# Shaping a minibinder against LolB

The surface covered by this binder is a stretch of β-sheet with its adjoining loops and a short piece of helix, hydrophobic at the center and polar at the rim. It belongs to LolB, an outer-membrane lipoprotein of Pseudomonadota. Every structure and binding outcome described here is a computer prediction, not a measurement.

Target sequence: MTQLPRIGAGVALAGALLLAGCAQPALRPTDAAAQFYRGRLALQVEGQQSQSFSASFELQGNAREGELSLSAPIGGTVAQLAWNDKSATLRQGGQTREFHSLDELAAQATGTPLPIAALFDWLRGVNTPAPGWEVDLSQLAEGRLRARRSDPPPAADLRVALER

Starting binder sequence: MSAEELYAEFQSLFKEIEALAAAGVDSRETLRRVEAAFERLVEVYDEIERRGGSNVPLILFMQKYQAKSVLMMGRARLQ

Modelled complex:
Amino acid sequence: MTQLPRIGAGVALAGALLLAGCAQPALRPTDAAAQFYRGRLALQVEGQQSQSFSASFELQGNAREGELSLSAPIGGTVAQLAWNDKSATLRQGGQTREFHSLDELAAQATGTPLPIAALFDWLRGVNTPAPGWEVDLSQLAEGRLRARRSDPPPAADLRVALER
Amino acid sequence: MSAEELYAEFQSLFKEIEALAAAGVDSRETLRRVEAAFERLVEVYDEIERRGGSNVPLILFMQKYQAKSVLMMGRARLQ
Repeated sequence: MTQLPRIGAGVALAGALLLAGCAQPALRPTDAAAQFYRGRLALQVEGQQSQSFSASFELQGNAREGELSLSAPIGGTVAQLAWNDKSATLRQGGQTREFHSLDELAAQATGTPLPIAALFDWLRGVNTPAPGWEVDLSQLAEGRLRARRSDPPPAADLRVALER
Repeated sequence: MSAEELYAEFQSLFKEIEALAAAGVDSRETLRRVEAAFERLVEVYDEIERRGGSNVPLILFMQKYQAKSVLMMGRARLQ
């Protein structure tokens, strides 16, 4: 006569998951305070073809997690960038493209590495270095910011006018 | 046309529309020039999109909407 050693052990698995979740609410690094900016931006990139655009924008979050919405006078929000620690996405024209990071997204989408992370610091008046970029914060009290990169190519010029 | 030639034509058309906007779209002759340039710009954009699927560069995408705004505002001004 063989004994049946099997007993309902399914409850133990649920308990283990609860312990892991319950005890560790701060396992994620605390991000810097979320910021919110709105206004207009203009970007010019000097490749083989000089390319430029301007748009209304809303920027929120921080360098590690955030969102940038771009708007035209017609059609409202027409493009949206979103990022976190793991990935970044670009939504445009009803399509979504995924990238490994915000830096990869910016480079692939515009043809130049844009320092979106540094932009958060610049907008709050901190002249954080971004390789190859020079920022002019002298007009920030009037809500204007200009950043230029002349090296390496392609050269780029970013201008921001904050909505007051 | 090659992809490079399509991108170059797109930028040329966009710059023409920008120049017309800067001068002011305040005559029907100027508006007709914006309309013609925009019609061709959309044709070039659509061909770039067909070749690249969902991979149209963000700059071109934003430029198309900006050019459309110049057209729509010019039409409204001249009704």

The binder has 79 residues and three helices. Helix 3 lies across the target's F53, L70 and V78, while helix 1 meets the target's Q49, S50 and Q51. Each design below makes substitutions in the binder and is compared with the working design, the best one so far. Target residues are always identified as the target's or LolB's.

## 1. S54G+N55R+F61Y

In the loop before helix 3, S54 and N55 only graze LolB's Q95 and R97, respectively. F61, on helix 3, rests against the target's V78, Q92 and G93.

Predicted binding is stronger, and this becomes the working design. Y61 keeps the ring's contacts and adds hydrogen bonds to the backbone of the target's V78 and G93. The G54 backbone bonds to LolB's Q95, perhaps helped by glycine's flexibility, and R55 lies against LolB's R97 despite their like charges. The new hydrogen bonds plausibly explain the gain.

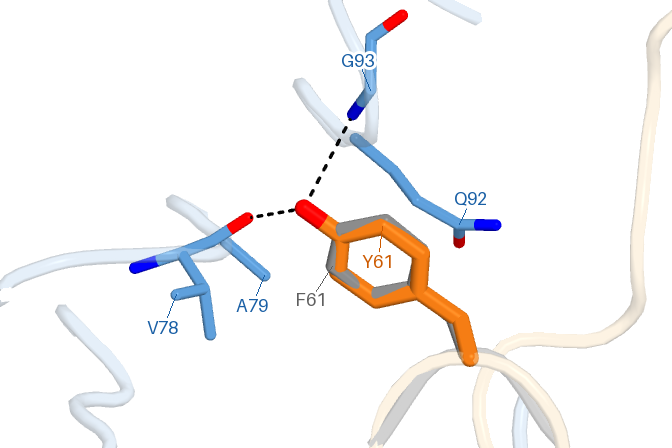
F61Y beside the target's V78, Q92 and G93, with the old side chain gray, the new one orange and target residues blue. Dashes in these pictures mark polar contacts in a single prediction; the text counts only contacts that most of the models share.

## 2. Y7N+F10L+A76R

Y7 and F10 on helix 1, and A76 on helix 3, have no lasting contact with the target.

The design outperforms the working design in silico and replaces it. N7 now hydrogen-bonds to LolB's Q51, a natural pairing of two amides. L10 and R76 make no stable contact, though they could contribute through the binder's own fold.

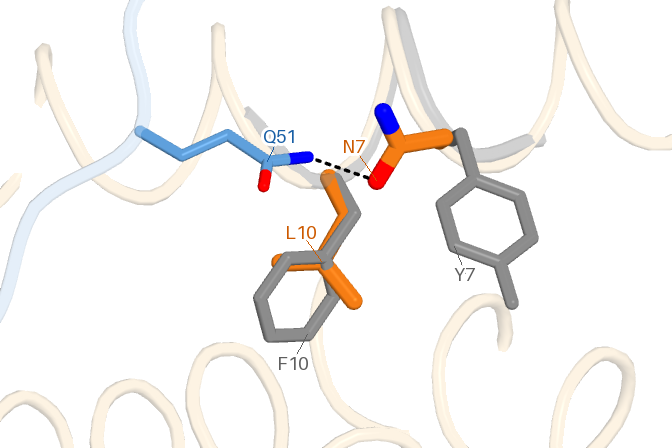
Y7N and F10L, shown with the target's Q51.

## 3. L58F+Q63D+M73D

All three sit on helix 3. L58 contacts the target's L70 and A109, Q63 hydrogen-bonds to the backbone of its S52, and M73 brushes its I74.

Predicted binding is much weaker, with no reliable placement of the binder, so the substitutions are dropped. Phenylalanine may fit poorly in leucine's space, and aspartate is shorter than glutamine and cannot normally donate a hydrogen bond.

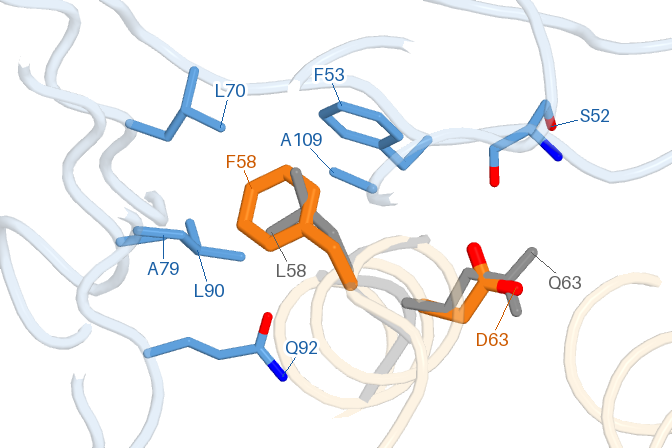
L58F and Q63D overlaid on the earlier pose, near the target's S52, L70 and A109.

## 4. G54S+R55N+Y61H

G54 bonds to LolB's Q95, R55 leans on its R97, and Y61 bonds to the backbone of its V78 and G93.

This combination is computed to be highly unfavorable and is set aside. The restored serine and asparagine barely reach the target, H61 retains only LolB's Q92, and N7 loses its hydrogen bond. Several attachments vanish together, so no single substitution can be blamed.

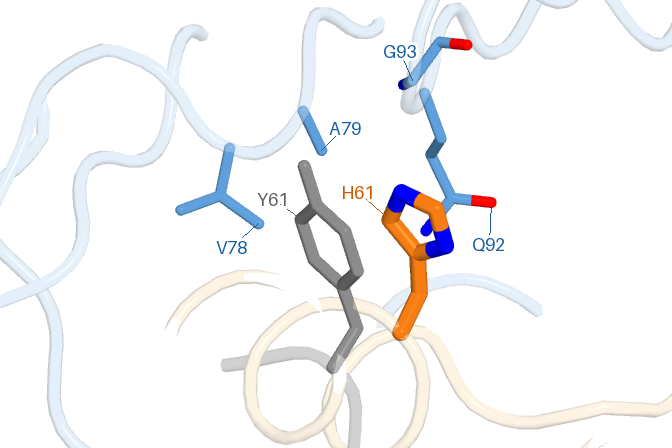
Y61H with the target's V78, Q92 and G93.

## 5. I59L+M62L+Q66L

On helix 3, I59 packs against the target's Q51, F53 and T110, and M62 against its F53, L70 and V78. Q66 hydrogen-bonds to the side chain and backbone of LolB's S54.

The variant is predicted to bind far worse and is not kept. L59 loses the target's T110, L62 loses its V78, and L66 gives up the hydrogen bonds to touch its A72. Hydrophobicity alone seems insufficient here: leucine branches differently from isoleucine and has less reach than methionine.

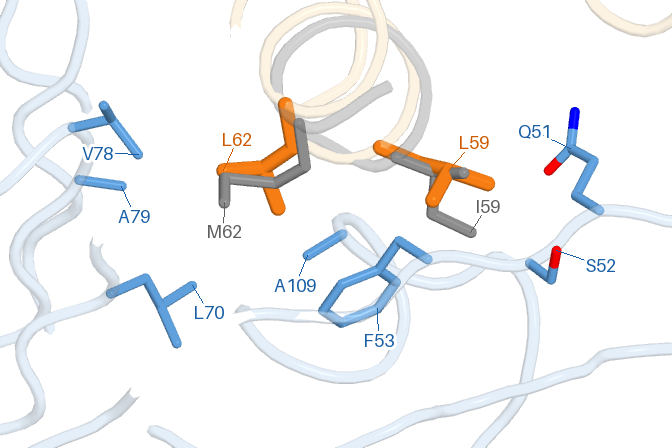
I59L and M62L facing the target's Q51, F53, L70 and V78.

## 6. L58A+I59V+M62V

L58, I59 and M62 together cover the target's F53, L70, V78, A109 and T110.

Shrinking all three is predicted to be very harmful, and the working design stands. No dependable complex emerges, probably because the smaller side chains leave the hydrophobic center poorly filled.

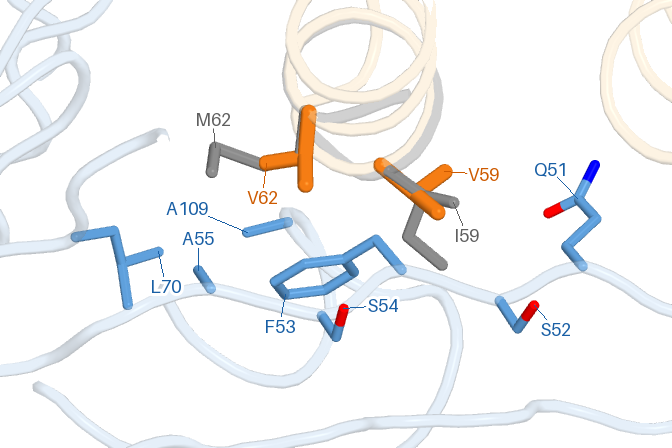
I59V and M62V superimposed on the earlier pose, by the target's F53, L70 and A109.

## 7. L58M+Y61D+Q66L

L58 touches LolB's L70 and A109, Y61 covers its V78, Q92 and G93, and Q66 bonds to its S54.

The design underperforms badly in silico and is discarded. Its binding position is uncertain, but aspartate would put a charge where a ring lay on valine, and leucine cannot reproduce glutamine's hydrogen bonds.

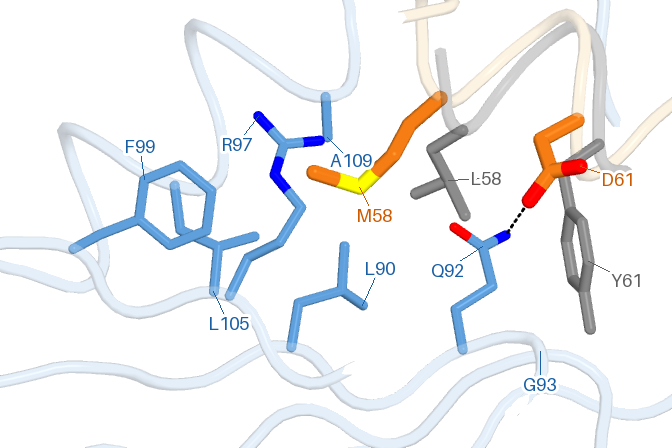
L58M and Y61D with the target's L90, Q92, G93 and A109.

## 8. S12R+L41F+Y61H

S12 on helix 1 and L41 on helix 2 do not engage the target. Y61 bonds to the backbone of LolB's V78 and G93.

The variant is predicted to bind better and becomes the working design. H61 keeps the bond to the target's V78 and the contact with its Q92, while R12 and F41 form no steady contacts. The interface does not explain the gain; the binder's own packing may matter. Since Y61H also appeared in design 4, the loop substitutions now look the likelier cause of that loss.

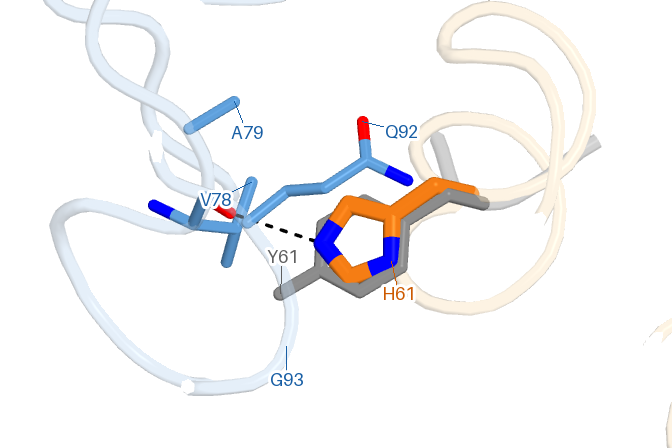
Y61H next to the target's V78, A79, Q92 and G93.

## 9. A8S+E18Q+I59N

On helix 1, A8 touches LolB's Q49 and E18 skims its S52. I59 now sits among the target's V45, Q51, F53 and T110.

Predicted binding is far weaker, so nothing is carried forward. N59 gains a hydrogen bond to the backbone of LolB's S50 but loses its V45 and T110. S8 and Q18 make no steady contact, and G54 loses its bond. The new polar contact apparently cannot repay these losses.

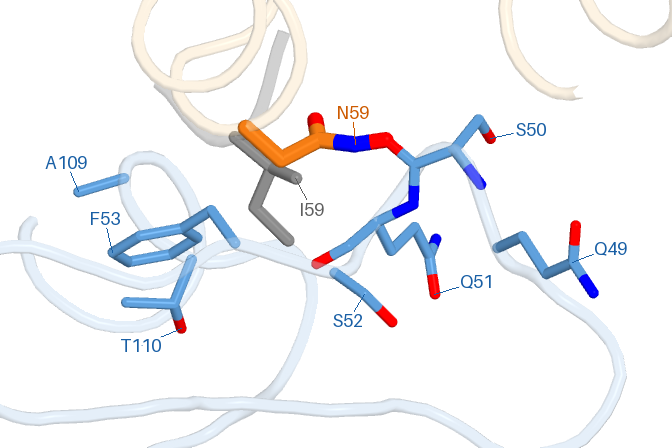
I59N among the target's S50, Q51, F53 and T110.

## 10. F14S+I59Q+S69E

F14, on helix 1, grazes the target's S52, and I59 contacts its V45 and F53. S69, on helix 3, nestles against LolB's P73 and I74 and bonds to the I74 backbone.

The set is computed to be strongly unfavorable and is rejected. No credible pose results. Glutamine brings polarity to a largely hydrophobic site, and glutamate lacks serine's small size and hydroxyl donor.

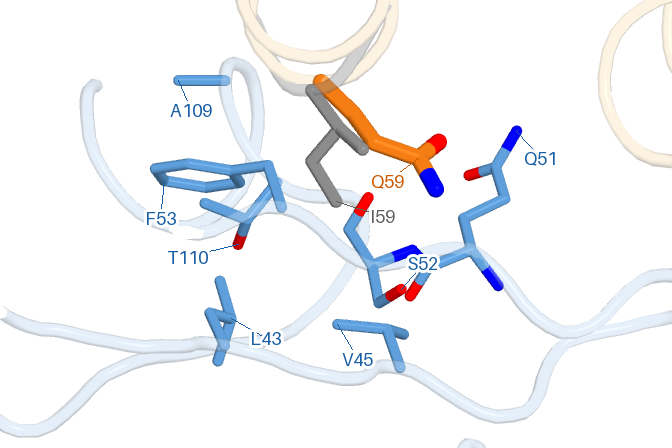
I59Q placed on the earlier pose, with the target's V45, F53 and T110.

## 11. A8R+H61L+Y65E

A8 meets LolB's Q49, and H61 bonds to the backbone of its V78, which Y65 on helix 3 also touches.

This design is predicted to bind much worse and is dropped. R8 and E65 keep their neighbors, and L61 packs against the target's V78 and Q92, but the hydrogen bonds from positions 54 and 61 disappear. Losing both those bonds and the ring at 61 may contribute.

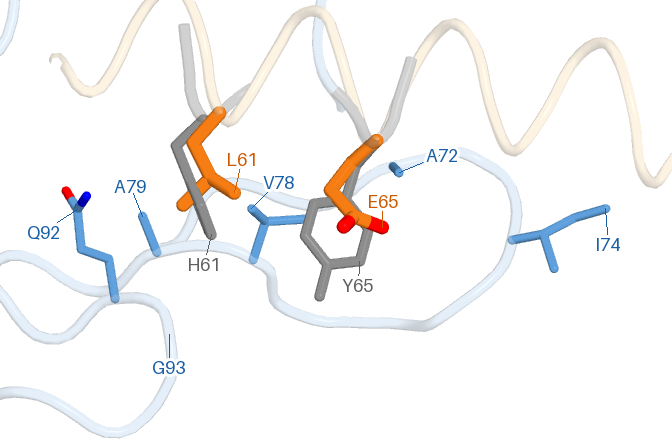
H61L and Y65E around the target's V78 and Q92.

## 12. Y65V+Q66N+R76E

Y65 rests on the target's V78, Q66 bonds to its S54, and R76 lightly touches its I74.

Predicted binding is weaker, and the working design stays. V65 adds contact with LolB's A72, but the shorter N66 holds only the backbone of its S54, and E76 makes no lasting contact. S69 and M72 also lose interactions with the target's I74, suggesting that this end of helix 3 sits less snugly.

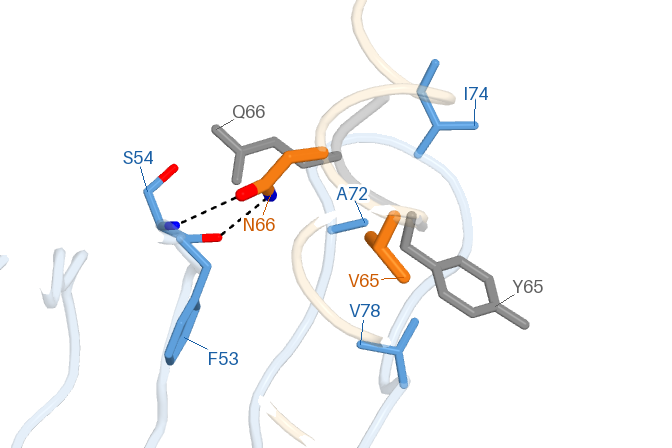
Y65V and Q66N with the target's S54, A72 and V78.

## 13. A8P+F14R+G54S

A8 contacts LolB's Q49, F14 brushes its S52, and G54 bonds to its Q95.

The variant underperforms in silico and is not adopted. R14 gains hydrogen bonds to the target's S50 and S52, and P8 keeps its contact, but the loop's bond to LolB's Q95 is lost. That loss, or proline straining helix 1, may outweigh the additions.

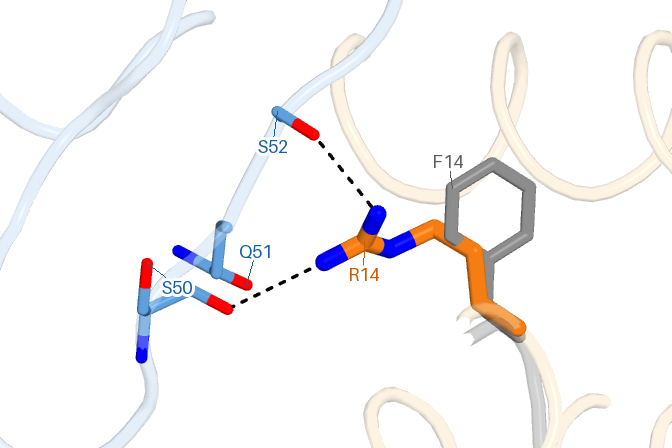
F14R alongside the target's S50, Q51 and S52.

## 14. M62Q+S69Y+R76E

M62 lies on the target's F53, L70 and V78, S69 fits against its P73 and I74, and R76 grazes that same I74.

These substitutions are predicted to be very harmful and are abandoned. The binder finds no convincing position. Glutamine would bury an amide among hydrophobic groups, and tyrosine may crowd the target's loop.

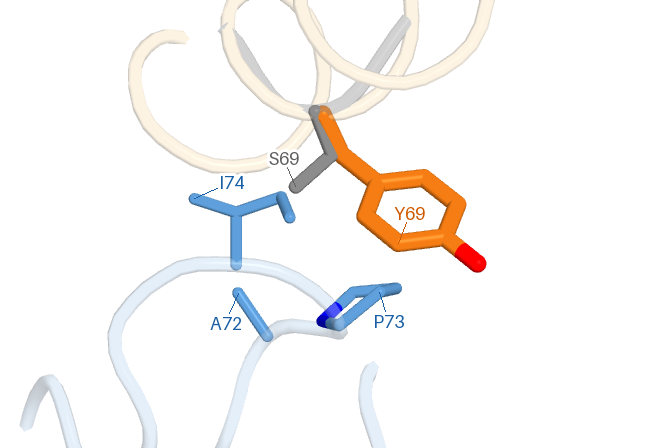
S69Y overlaid on the earlier pose, at the target's A72, P73 and I74.

## 15. I59H+H61Y+S69Y

I59 packs against LolB's V45 and F53, while H61 and S69 bond to the backbone of its V78 and I74, respectively.

Predicted binding is much weaker, with an uncertain pose, and the working design is unchanged. Tyrosine at 61 was accommodated in designs 1 and 2, so suspicion falls on the rings introduced at 59 and 69.

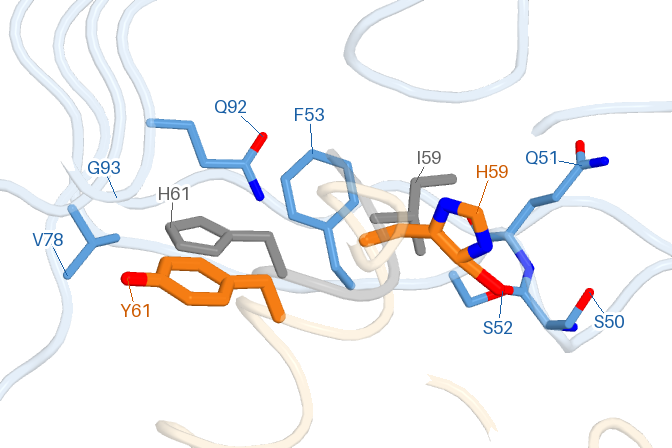
I59H and H61Y with the target's Q51, F53, V78 and Q92.

## 16. A8E+Q11E+S69Y

On helix 1, A8 and Q11 touch the target's Q49 and Q51, respectively. S69 adjoins its P73 and I74.

The design is predicted to bind far worse and is discarded. As with both earlier S69Y variants, no trustworthy complex forms. That recurrence suggests too little room for tyrosine, although the new glutamates could also contribute.

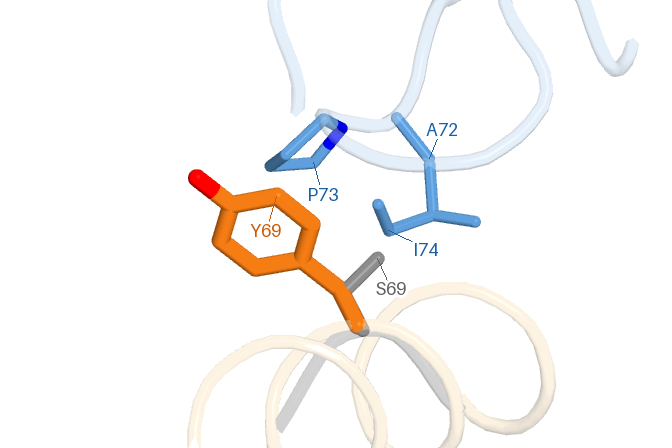
S69Y superimposed on the earlier pose, beside the target's P73 and I74.

## 17. R55D+H61F+Y65E

R55 lies against LolB's R97, H61 bonds to the backbone of its V78, and Y65 packs on that valine.

Predicted binding is essentially unchanged, and the working design is retained. D55 hardly touches the target's R97 despite the opposite charge, though the binder's V56 backbone now bonds to it. F61 covers LolB's V78, Q92 and G93, perhaps offsetting the lost histidine bond. E65 keeps its contact and seems tolerable, making it an unlikely sole cause of the loss in design 11.

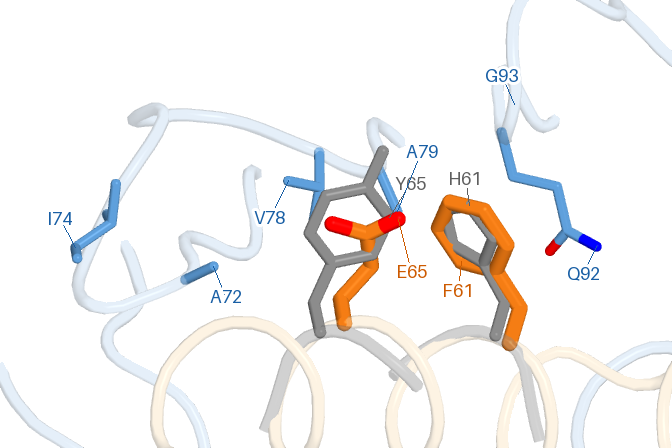
H61F and Y65E near the target's V78, Q92 and G93.

## 18. I59L+L60S+Q66S

I59 contacts the target's V45, Q51, F53 and T110, its neighbor L60 skims that Q51, and Q66 bonds to LolB's S54.

The combination is computed to be highly unfavorable and is not kept. No reliable pose is found. As in design 5, isoleucine's shape and glutamine's reach are lost together, and either could matter.

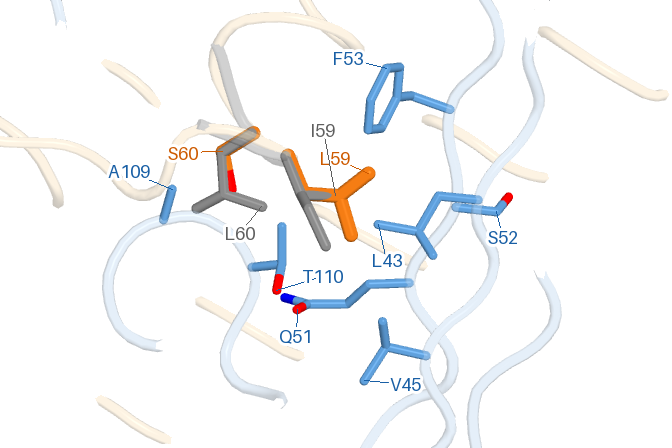
I59L and L60S placed on the earlier pose, with the target's V45, Q51 and F53.

## The resulting binder and what LolB favors

Design 8 is the best overall, with a confidently modelled interface and much stronger predicted binding than the start. It carries Y7N+F10L+S12R+L41F+S54G+N55R+F61H+A76R.

Final binder sequence: MSAEELNAELQRLFKEIEALAAAGVDSRETLRRVEAAFERFVEVYDEIERRGGGRVPLILHMQKYQAKSVLMMGRRRLQ

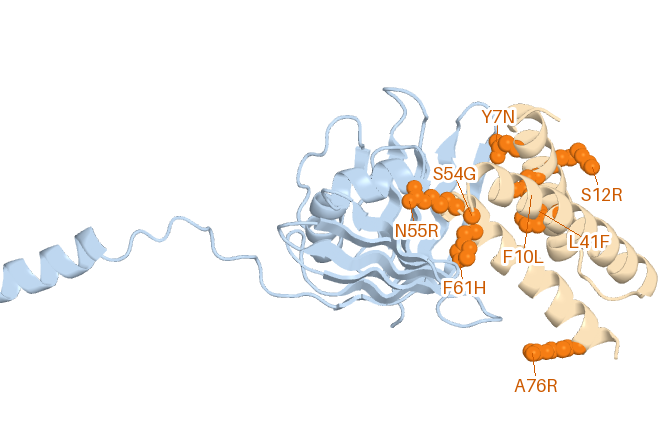
The whole final complex, with the target pale blue, the binder pale orange and side chains that differ from the start as orange spheres.

The predictions favor a closely fitted hydrophobic center on helix 3: L58, I59 and M62 over the target's F53, L70 and neighbors. Every design altering any of them is predicted to bind far worse, even with conservative replacements. Substitutions always came in threes, however, so each individual preference is an inference.

Around that center, the predictions favor glutamines at 63 and 66, long enough to bond to LolB's S52 and S54, and a small serine at 69 against its P73 and I74. Position 61 suits a ring, whether histidine, tyrosine or phenylalanine, beside the target's V78 and Q92. Glycine at 54 and asparagine at 7 supply hydrogen bonds to LolB's Q95 and Q51, while positions 55 and 65 appear more forgiving, even of negative charge.

The changes to avoid, according to the predictions, are smaller, polar or reshaped side chains in the center, bulk or charge at 69, shorter or nonpolar residues at 66, and loss of the loop's hydrogen bond to the target's Q95.